# Pairing a minibinder with an exposed β-strand of a substrate-binding protein

An exposed β-strand poses a double chemical problem: its backbone needs hydrogen-bond partners, while the nonpolar side chains around it need cover from water. Here that strand belongs to an ABC transporter substrate-binding protein from Actinomycetes, and the partner is a 67-residue minibinder. All structures are computer models, and every effect on binding is predicted from them rather than measured.

Target sequence: MAVVVPLQGSEAIYGQSGVLCSRLACEEINDAGGVLAQPVKLRLVDGGAGPDRVASEVERLITGGQVDAVVGWHLSTVRQQLAPRTRGRIPYVYTALYEGGESTPGVFAIGETPQIQLRPALWWMAEELGVRRWFVVGNDYVWPRRSTALVERFLQERDDIQIVGVQFVELGTSDFDAVLRSIEKSAC

Starting binder: MDNLFILLLFDQPIVFAHRTDDGRVIYFASLSVDGRFRIRQFTLDELLERYPDTEIGRFLRAFDERR

In silico complex, binder last:
């Protein structure tokens, strides 16, 4: 089984927990007799590498017959590259929170989506705090962009809440002055 | 006019920040408790202690300093 977790990049602070949790789960499964009466063996893949590199490495493992399944906790950009490489070959379980919309056959996306996370929060804040105007800030990749688009779609169900501005920044950004100026302009 | 909220989509947790009419900033962040999504209010210090070297922490520091 390939375990894809970030070992470098901005998400690397979570990767070691993913390794340890995967090893613990593997031990528990093997103590219970494994899968199809065979022990589960883990192959670690650095999901924090570039999306094409991660997908190519996993594809090599699949083509070489070295893995029977993929379990991943990583960015959606990696999933979008990896899912086509697993299609029709082996099962792929994607466990991170994500934007929704994964439909590749054999991919099982089990993470929470904006319908579960964002819609209830927006409704609660409108009802309890009177919040009517939102500014969205996020990273410039598929998850924040599609999550924002889904929020805009949710808000079509009502006419009293709006997104007044959106700013997407590169992963790892440390200077937010331009974003803060945009927020200040939108507050007027 | 001062009821603008900021939604942060950098990573988990999802963070909401609000500057009130009197200039105070109130923070909310998502939690997963027993498999349920919840929103809880946090102080800035609580969020920075949990996420000191992330884009969330860097944004919140800069946002707070522009009061």
């Amino acid at each position: 089984m390939a375990v894809v977790v970030p070992l470098q990049g901005s998400e690397a602070i979570y990767g070691q927990s993913g390794v340890l949790c995967s090893r613990l789960a593997c031990e528990e499964i093997n103590d219970a007799g494994g899968v199809l009466a065979q022990p589960v063996k883990l192959r670690l893949v650095d999901g924090g590498a570039g999306p094409d590199r991660v997908a190519s490495e996993v594809e090599r493992l699949i083509t070489g017959g070295q893995v029977d399944a993929v379990v991943g906790w990583h960015l959606s950009t990696v999933r979008q590259q990896l899912a086509p490489r697993t299609r029709g070959r082996i099962p792929y379980v994607y466990t991170a929170l994500y934007e929704g919309g994964e439909s590749t056959p054999g991919v099982f996306a089990i993470g929470e989506t904006p319908q579960i996370q964002l819609r209830p929060a927006l409704w609660w804040m409108a009802e309890e705090l009177g919040v009517r105007r939102w500014f969205v800030v996020g990273n410039d990749y598929v998850w924040p962009r599609r999550s924002t688009a889904l929020v805009e779609r949710f808000l079509q169900e009502r006419d009293d809440i709006q997104i007044v501005g959106v700013q997407f920044v590169e992963l790892g950004t440390s200077d937010f002055d331009a974003v803060l100026r945009s927020i200040e302009k939108s507050a007027c | 006019m001062d009821n603008l909220f900021i939604l942060l989509l950098f990573d988990q947790p999802i963070v909401f920040a609000h500057r009130t009419d009197d200039g105070r900033v109130i923070y909310f962040a998502s939690l997963s408790v027993d498999g349920r999504f919840r929103i809880r209010q946090f102080t800035l210090d609580e969020l920075l202690e949990r996420y000191p070297d992330t884009e969330i922490g860097r944004f919140l520091r800069a946002f707070d300093e522009r009061r």

At the start, the binder's first strand pairs with the target's backbone from R133 to N139. Each variant carries substitutions in the binder and is compared with the reference, the best design up to that point.

## 1. L9E and E55Y

Together, L9E and E55Y are predicted to be harmless. The pose shifts, and position 9 trades backbone pairing and nonpolar packing for hydrogen bonds to target N139 and Y141, near the like-charged E11. Helix residue Y55 reaches target V137 and G138, possibly compensating. The reference is unchanged.

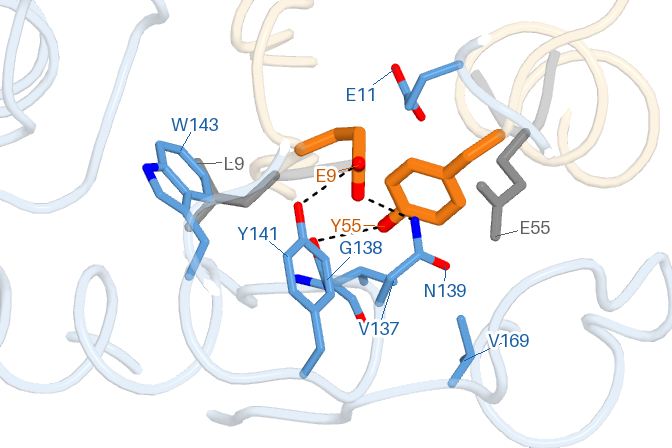
L9E and E55Y near target E11, V137, N139 and Y141, with old side chains gray, new ones orange and target residues blue. Each close-up shows one of several predicted models, with close polar atoms joined by dashes; the text follows the consensus of the predictions, so the two can differ.

## 2. N3I and I6V

The first-strand substitutions N3I and I6V are expected to help. I3 packs against target A187, whereas the asparagine made only glancing contacts. V6 leaves target I183 and takes over backbone pairing with F135 and V137 from binder L7. The strand has thus slipped by one residue, perhaps into a better-fitting register. Both substitutions enter the reference.

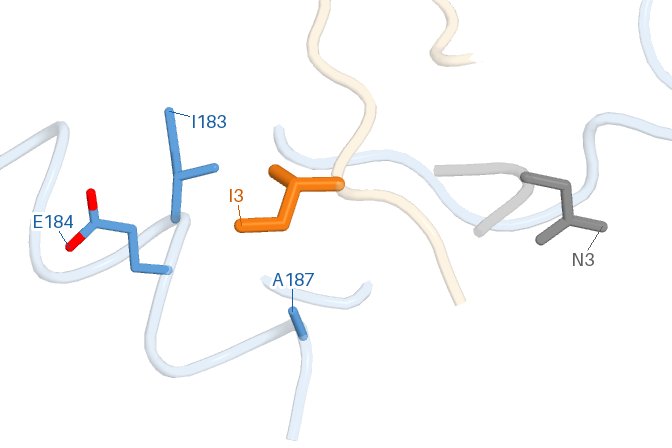
N3I near target I183, E184 and A187, with the old binder superimposed on the new pose.

## 3. D11I and A17P

Combining D11I with A17P is expected to hurt badly. Loop residue I11 gains packing but gives up a hydrogen bond to target W73, and V6 loses its backbone pairing as the pose moves. P17 makes no lasting target contact, but proline lacks an amide hydrogen and could disturb the binder's second strand. Neither is kept.

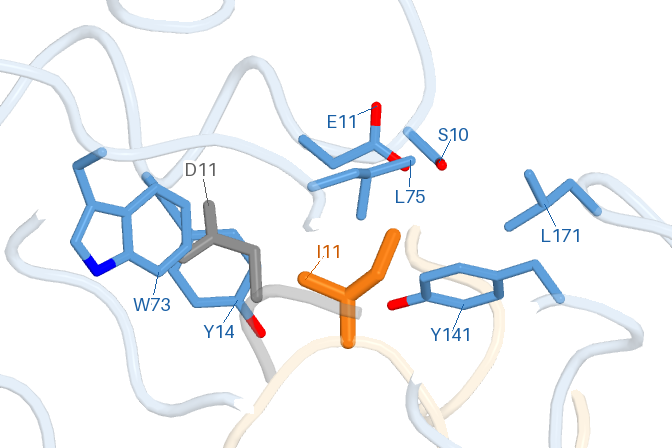
D11I among target E11, Y14, W73, L75 and L171.

## 4. L8F

L8F is predicted to be harmful. The leucine packs against target L118, W143 and P144 and pairs with V137 and N139. The phenylalanine merely grazes V137, and binder V6 also loses its pairing. The ring is probably too bulky here, and leucine stays.

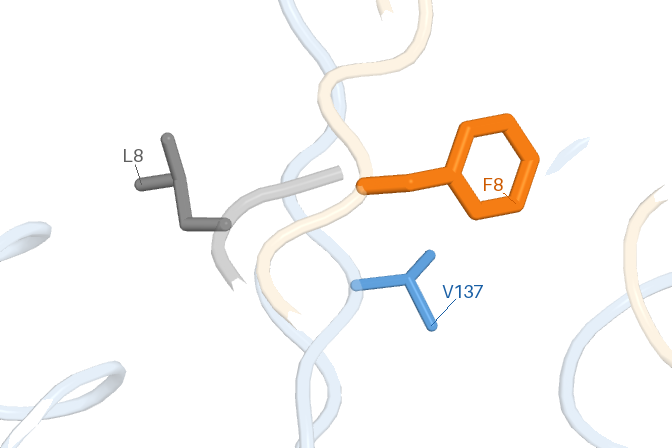
L8F beside target V137, with the old binder superimposed on the new pose.

## 5. F5I

F5I is expected to help. Both side chains touch target I183, but binder L4 now gains packing on M125 and a backbone hydrogen bond with R133. The β-branched isoleucine favors strand geometry and may seat its neighbor better. This variant becomes the reference.

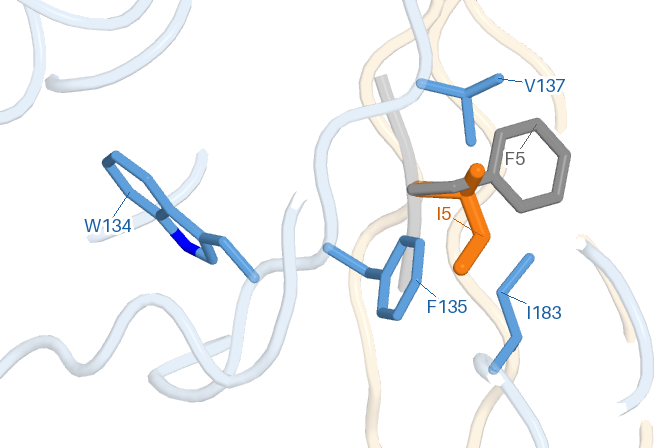
F5I near target W134, F135, V137 and I183.

## 6. L9F and R66H

L9F with R66H is predicted to be helpful. Where the leucine met only target G138, F9 also covers V137, N139 and F176. In the binder's second helix, H66 keeps the contact with target L180 and removes a like-charge approach to R181. Broader packing, reduced repulsion or both could account for the gain. Both are carried forward.

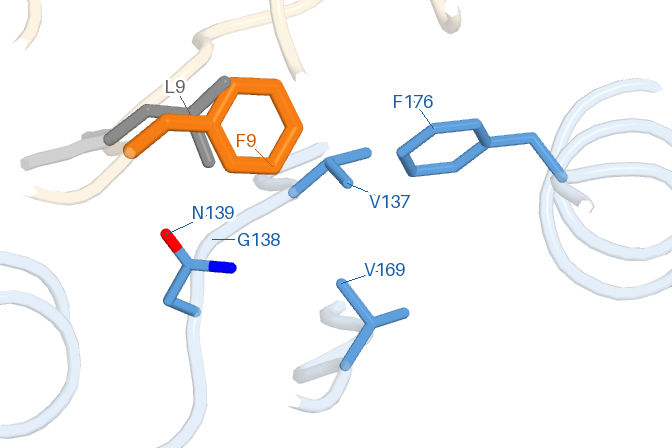
L9F against target V137, G138, N139 and F176.

## 7. I5E and V6I

The pair I5E and V6I is predicted to be very harmful. The strand returns to its starting register, with E5 pairing with target R133 and F135, and I6 facing I183. This sets a carboxylate against nonpolar V131 and W134, which is probably costly. The reference stands.

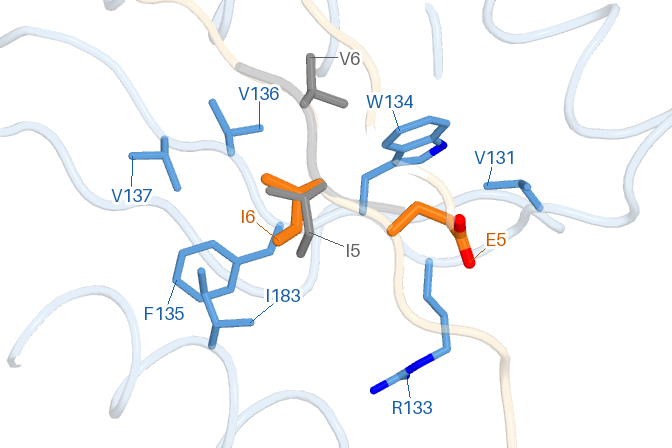
I5E and V6I near target V131, W134, F135 and I183.

## 8. D11G

D11G is predicted to be harmless. In the current pose the aspartate only brushes target Y14 and W73, as does the glycine, so there seems little to lose. It is not adopted.

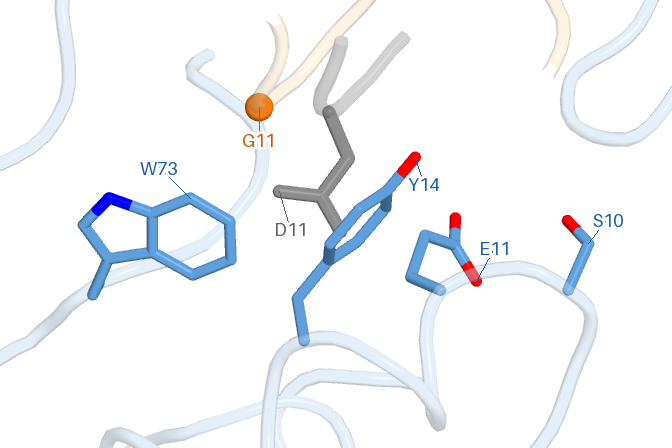
D11G near target Y14 and W73.

## 9. V6I

On its own, V6I is expected neither to help nor to hurt. I6 preserves pairing with target F135 and V137 and packing on V136, and also reaches W134. This tolerance implicates I5E, alone or in combination, in the loss in variant 7. Valine is retained.

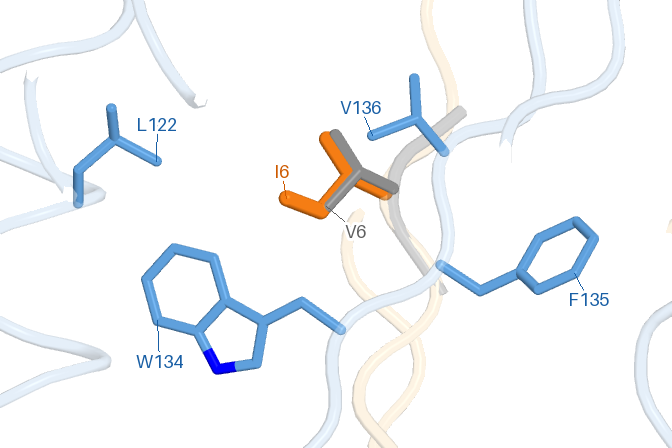
V6I beside target W134, F135 and V136.

## 10. F10A and F28Y

Little change is expected from F10A with F28Y. A10 gives up target E11, L75 and L171 but keeps the Y141 contact and a backbone hydrogen bond to N139. On the third strand, Y28 covers target W124, M125 and L129 as the phenylalanine does. The ring at 10 appears dispensable, though neither substitution is taken up.

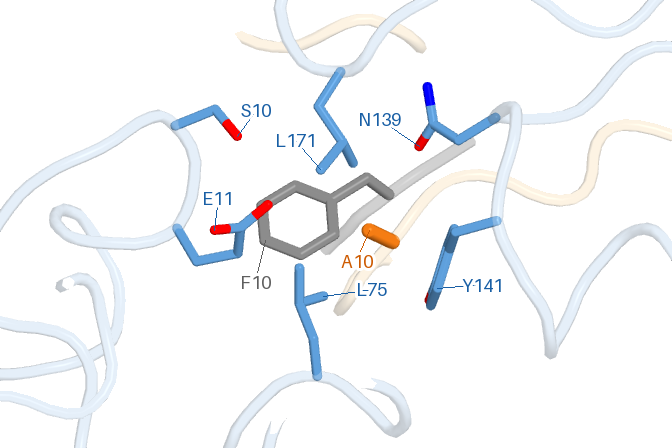
F10A near target E11, L75, N139, Y141 and L171.

## 11. L4N and F16M

L4N and F16M together are expected to hurt severely. N4 maintains the backbone pairing but loses target M125, leaving a polar amide against V131 and W134. Second-strand M16 keeps target A121 and M125 and adds W134. Lost nonpolar cover at position 4 is a plausible cause, though it is not isolated. Both are discarded.

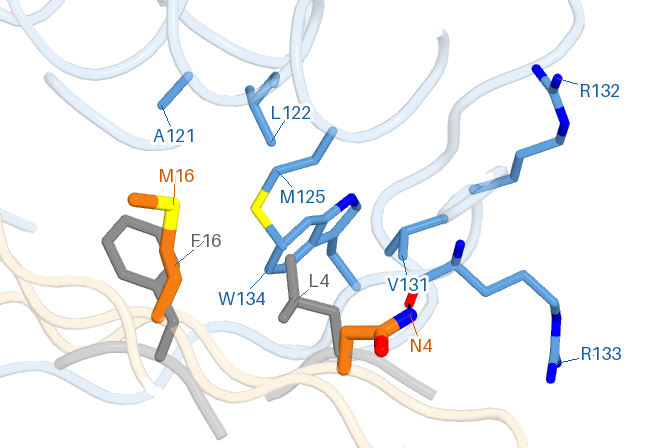
L4N and F16M near target A121, M125, V131 and W134.

## 12. L4H and F9M

L4H plus F9M is predicted to be strongly harmful. Like the asparagine, H4 stays paired but misses target M125. M9 holds target N139 and F176 while losing V137 and G138. Thinner packing at either position may contribute, and the reference remains.

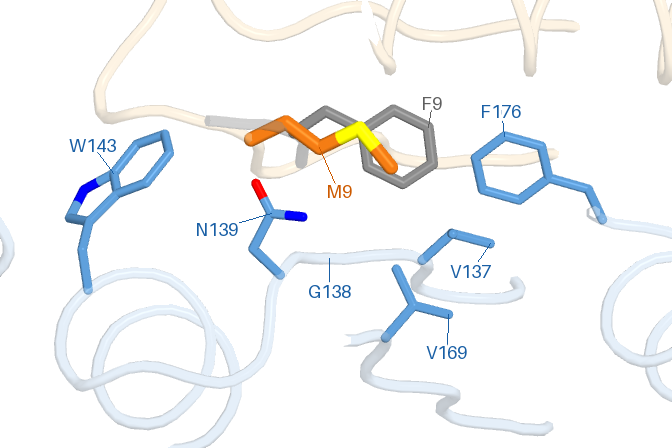
F9M near target V137, G138, N139 and F176.

## 13. F28Q

F28Q is expected to hurt. The ring spans target W124, M125 and L129, whereas the glutamine reaches only M125. Binder R19 also loses its salt bridge to target E184. Given the tolerance of tyrosine in variant 10, this helical patch appears to prefer a broad aromatic face. F28 stays.

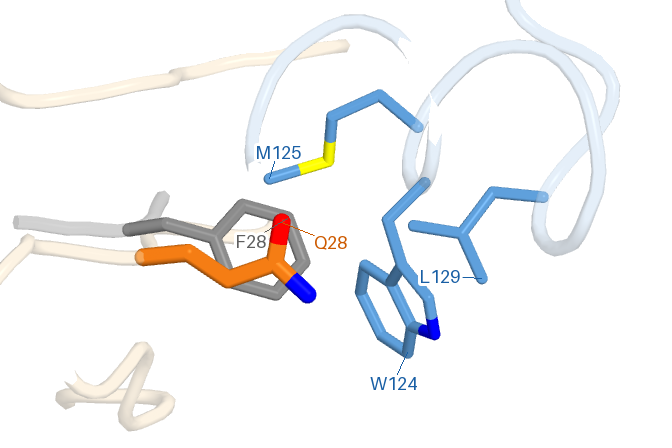
F28Q beside target W124, M125 and L129.

## 14. F10D and E55Q

Jointly, F10D and E55Q are predicted to be harmless. D10 sheds most of the ring's contacts and sits near the like-charged target E11, while Q55 preserves the hydrogen bond to target N139. New hydrogen bonds from binder F9 and D11 may offset the losses. Neither substitution is retained.

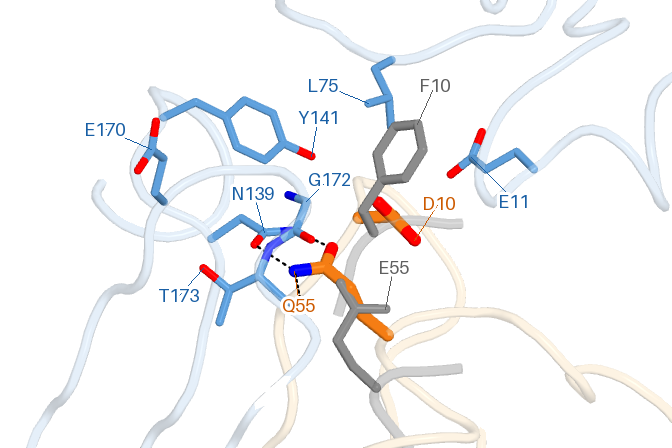
F10D and E55Q near target E11, N139, G172 and T173.

## 15. S30L

S30L is expected to make no real difference. On the third strand, the leucine packs against target Q117 and A121, where the serine scarcely reaches Q117. Binder I14 loses Q117, so the packing may simply be redistributed. Serine remains.

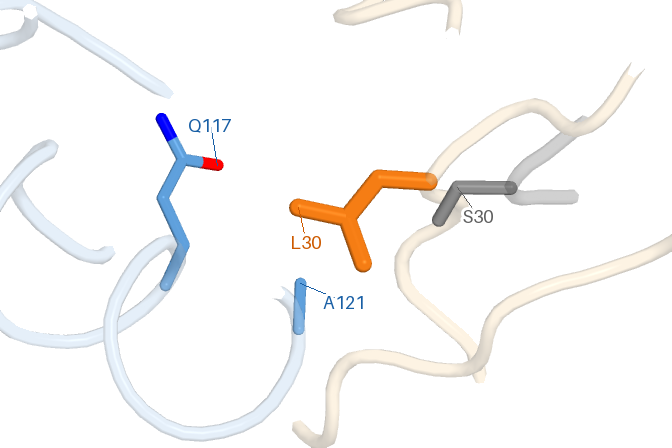
S30L beside target Q117 and A121.

## 16. D34G

D34G is predicted to be harmless. Neither residue at this loop position holds a contact with the target, which is consistent with that result. The reference is unchanged.

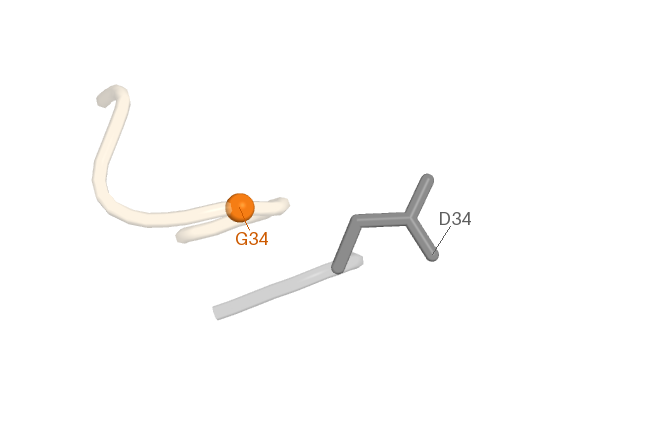
D34G, with no target residue close enough to be drawn.

## What the predictions favor

The best design is variant 6, which carries N3I, F5I, I6V, L9F and R66H. Its interface is modelled with confidence, and it is predicted to bind far better than the starting design.

Final binder: MDILIVLLFFDQPIVFAHRTDDGRVIYFASLSVDGRFRIRQFTLDELLERYPDTEIGRFLRAFDEHR

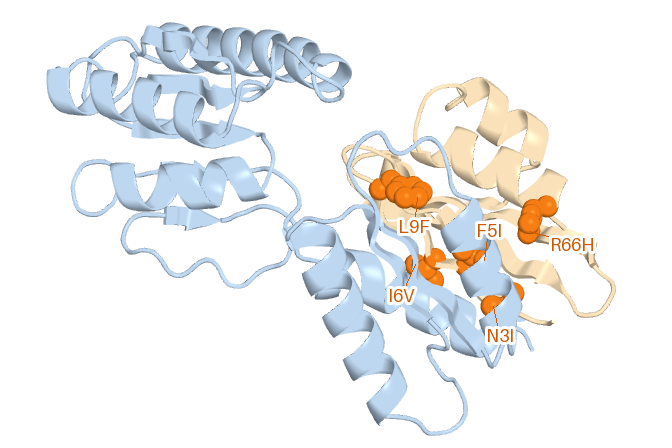
The final complex, with the target pale blue, the binder pale orange and side chains that differ from the start as orange spheres.

The predictions favor a nonpolar first strand in which binder positions 4, 6 and 8 pair with the target's backbone from R133 to N139. On one face, leucine at 4 covers target M125, V131 and W134, valine or isoleucine at 6 meets V136, and leucine at 8 fits against W143 and P144. On the other, isoleucine at 5 rests on target I183 and phenylalanine at 9 lies over V137 and F176, although F9 is never tested alone.

Beyond that strand, the models favor an aromatic ring at binder position 28, against target W124, M125 and L129. Binder F16, F59 and F63 add nonpolar cover, but their individual contributions are untested. Binder positions 10, 30, 34 and 55 appear tolerant, and 11 accepts glycine.

The clearest substitutions to avoid are phenylalanine at 8 and glutamine at 28. On evidence from paired substitutions, the predictions also disfavor polar residues at 4, an acidic residue at 5 and proline in the second strand.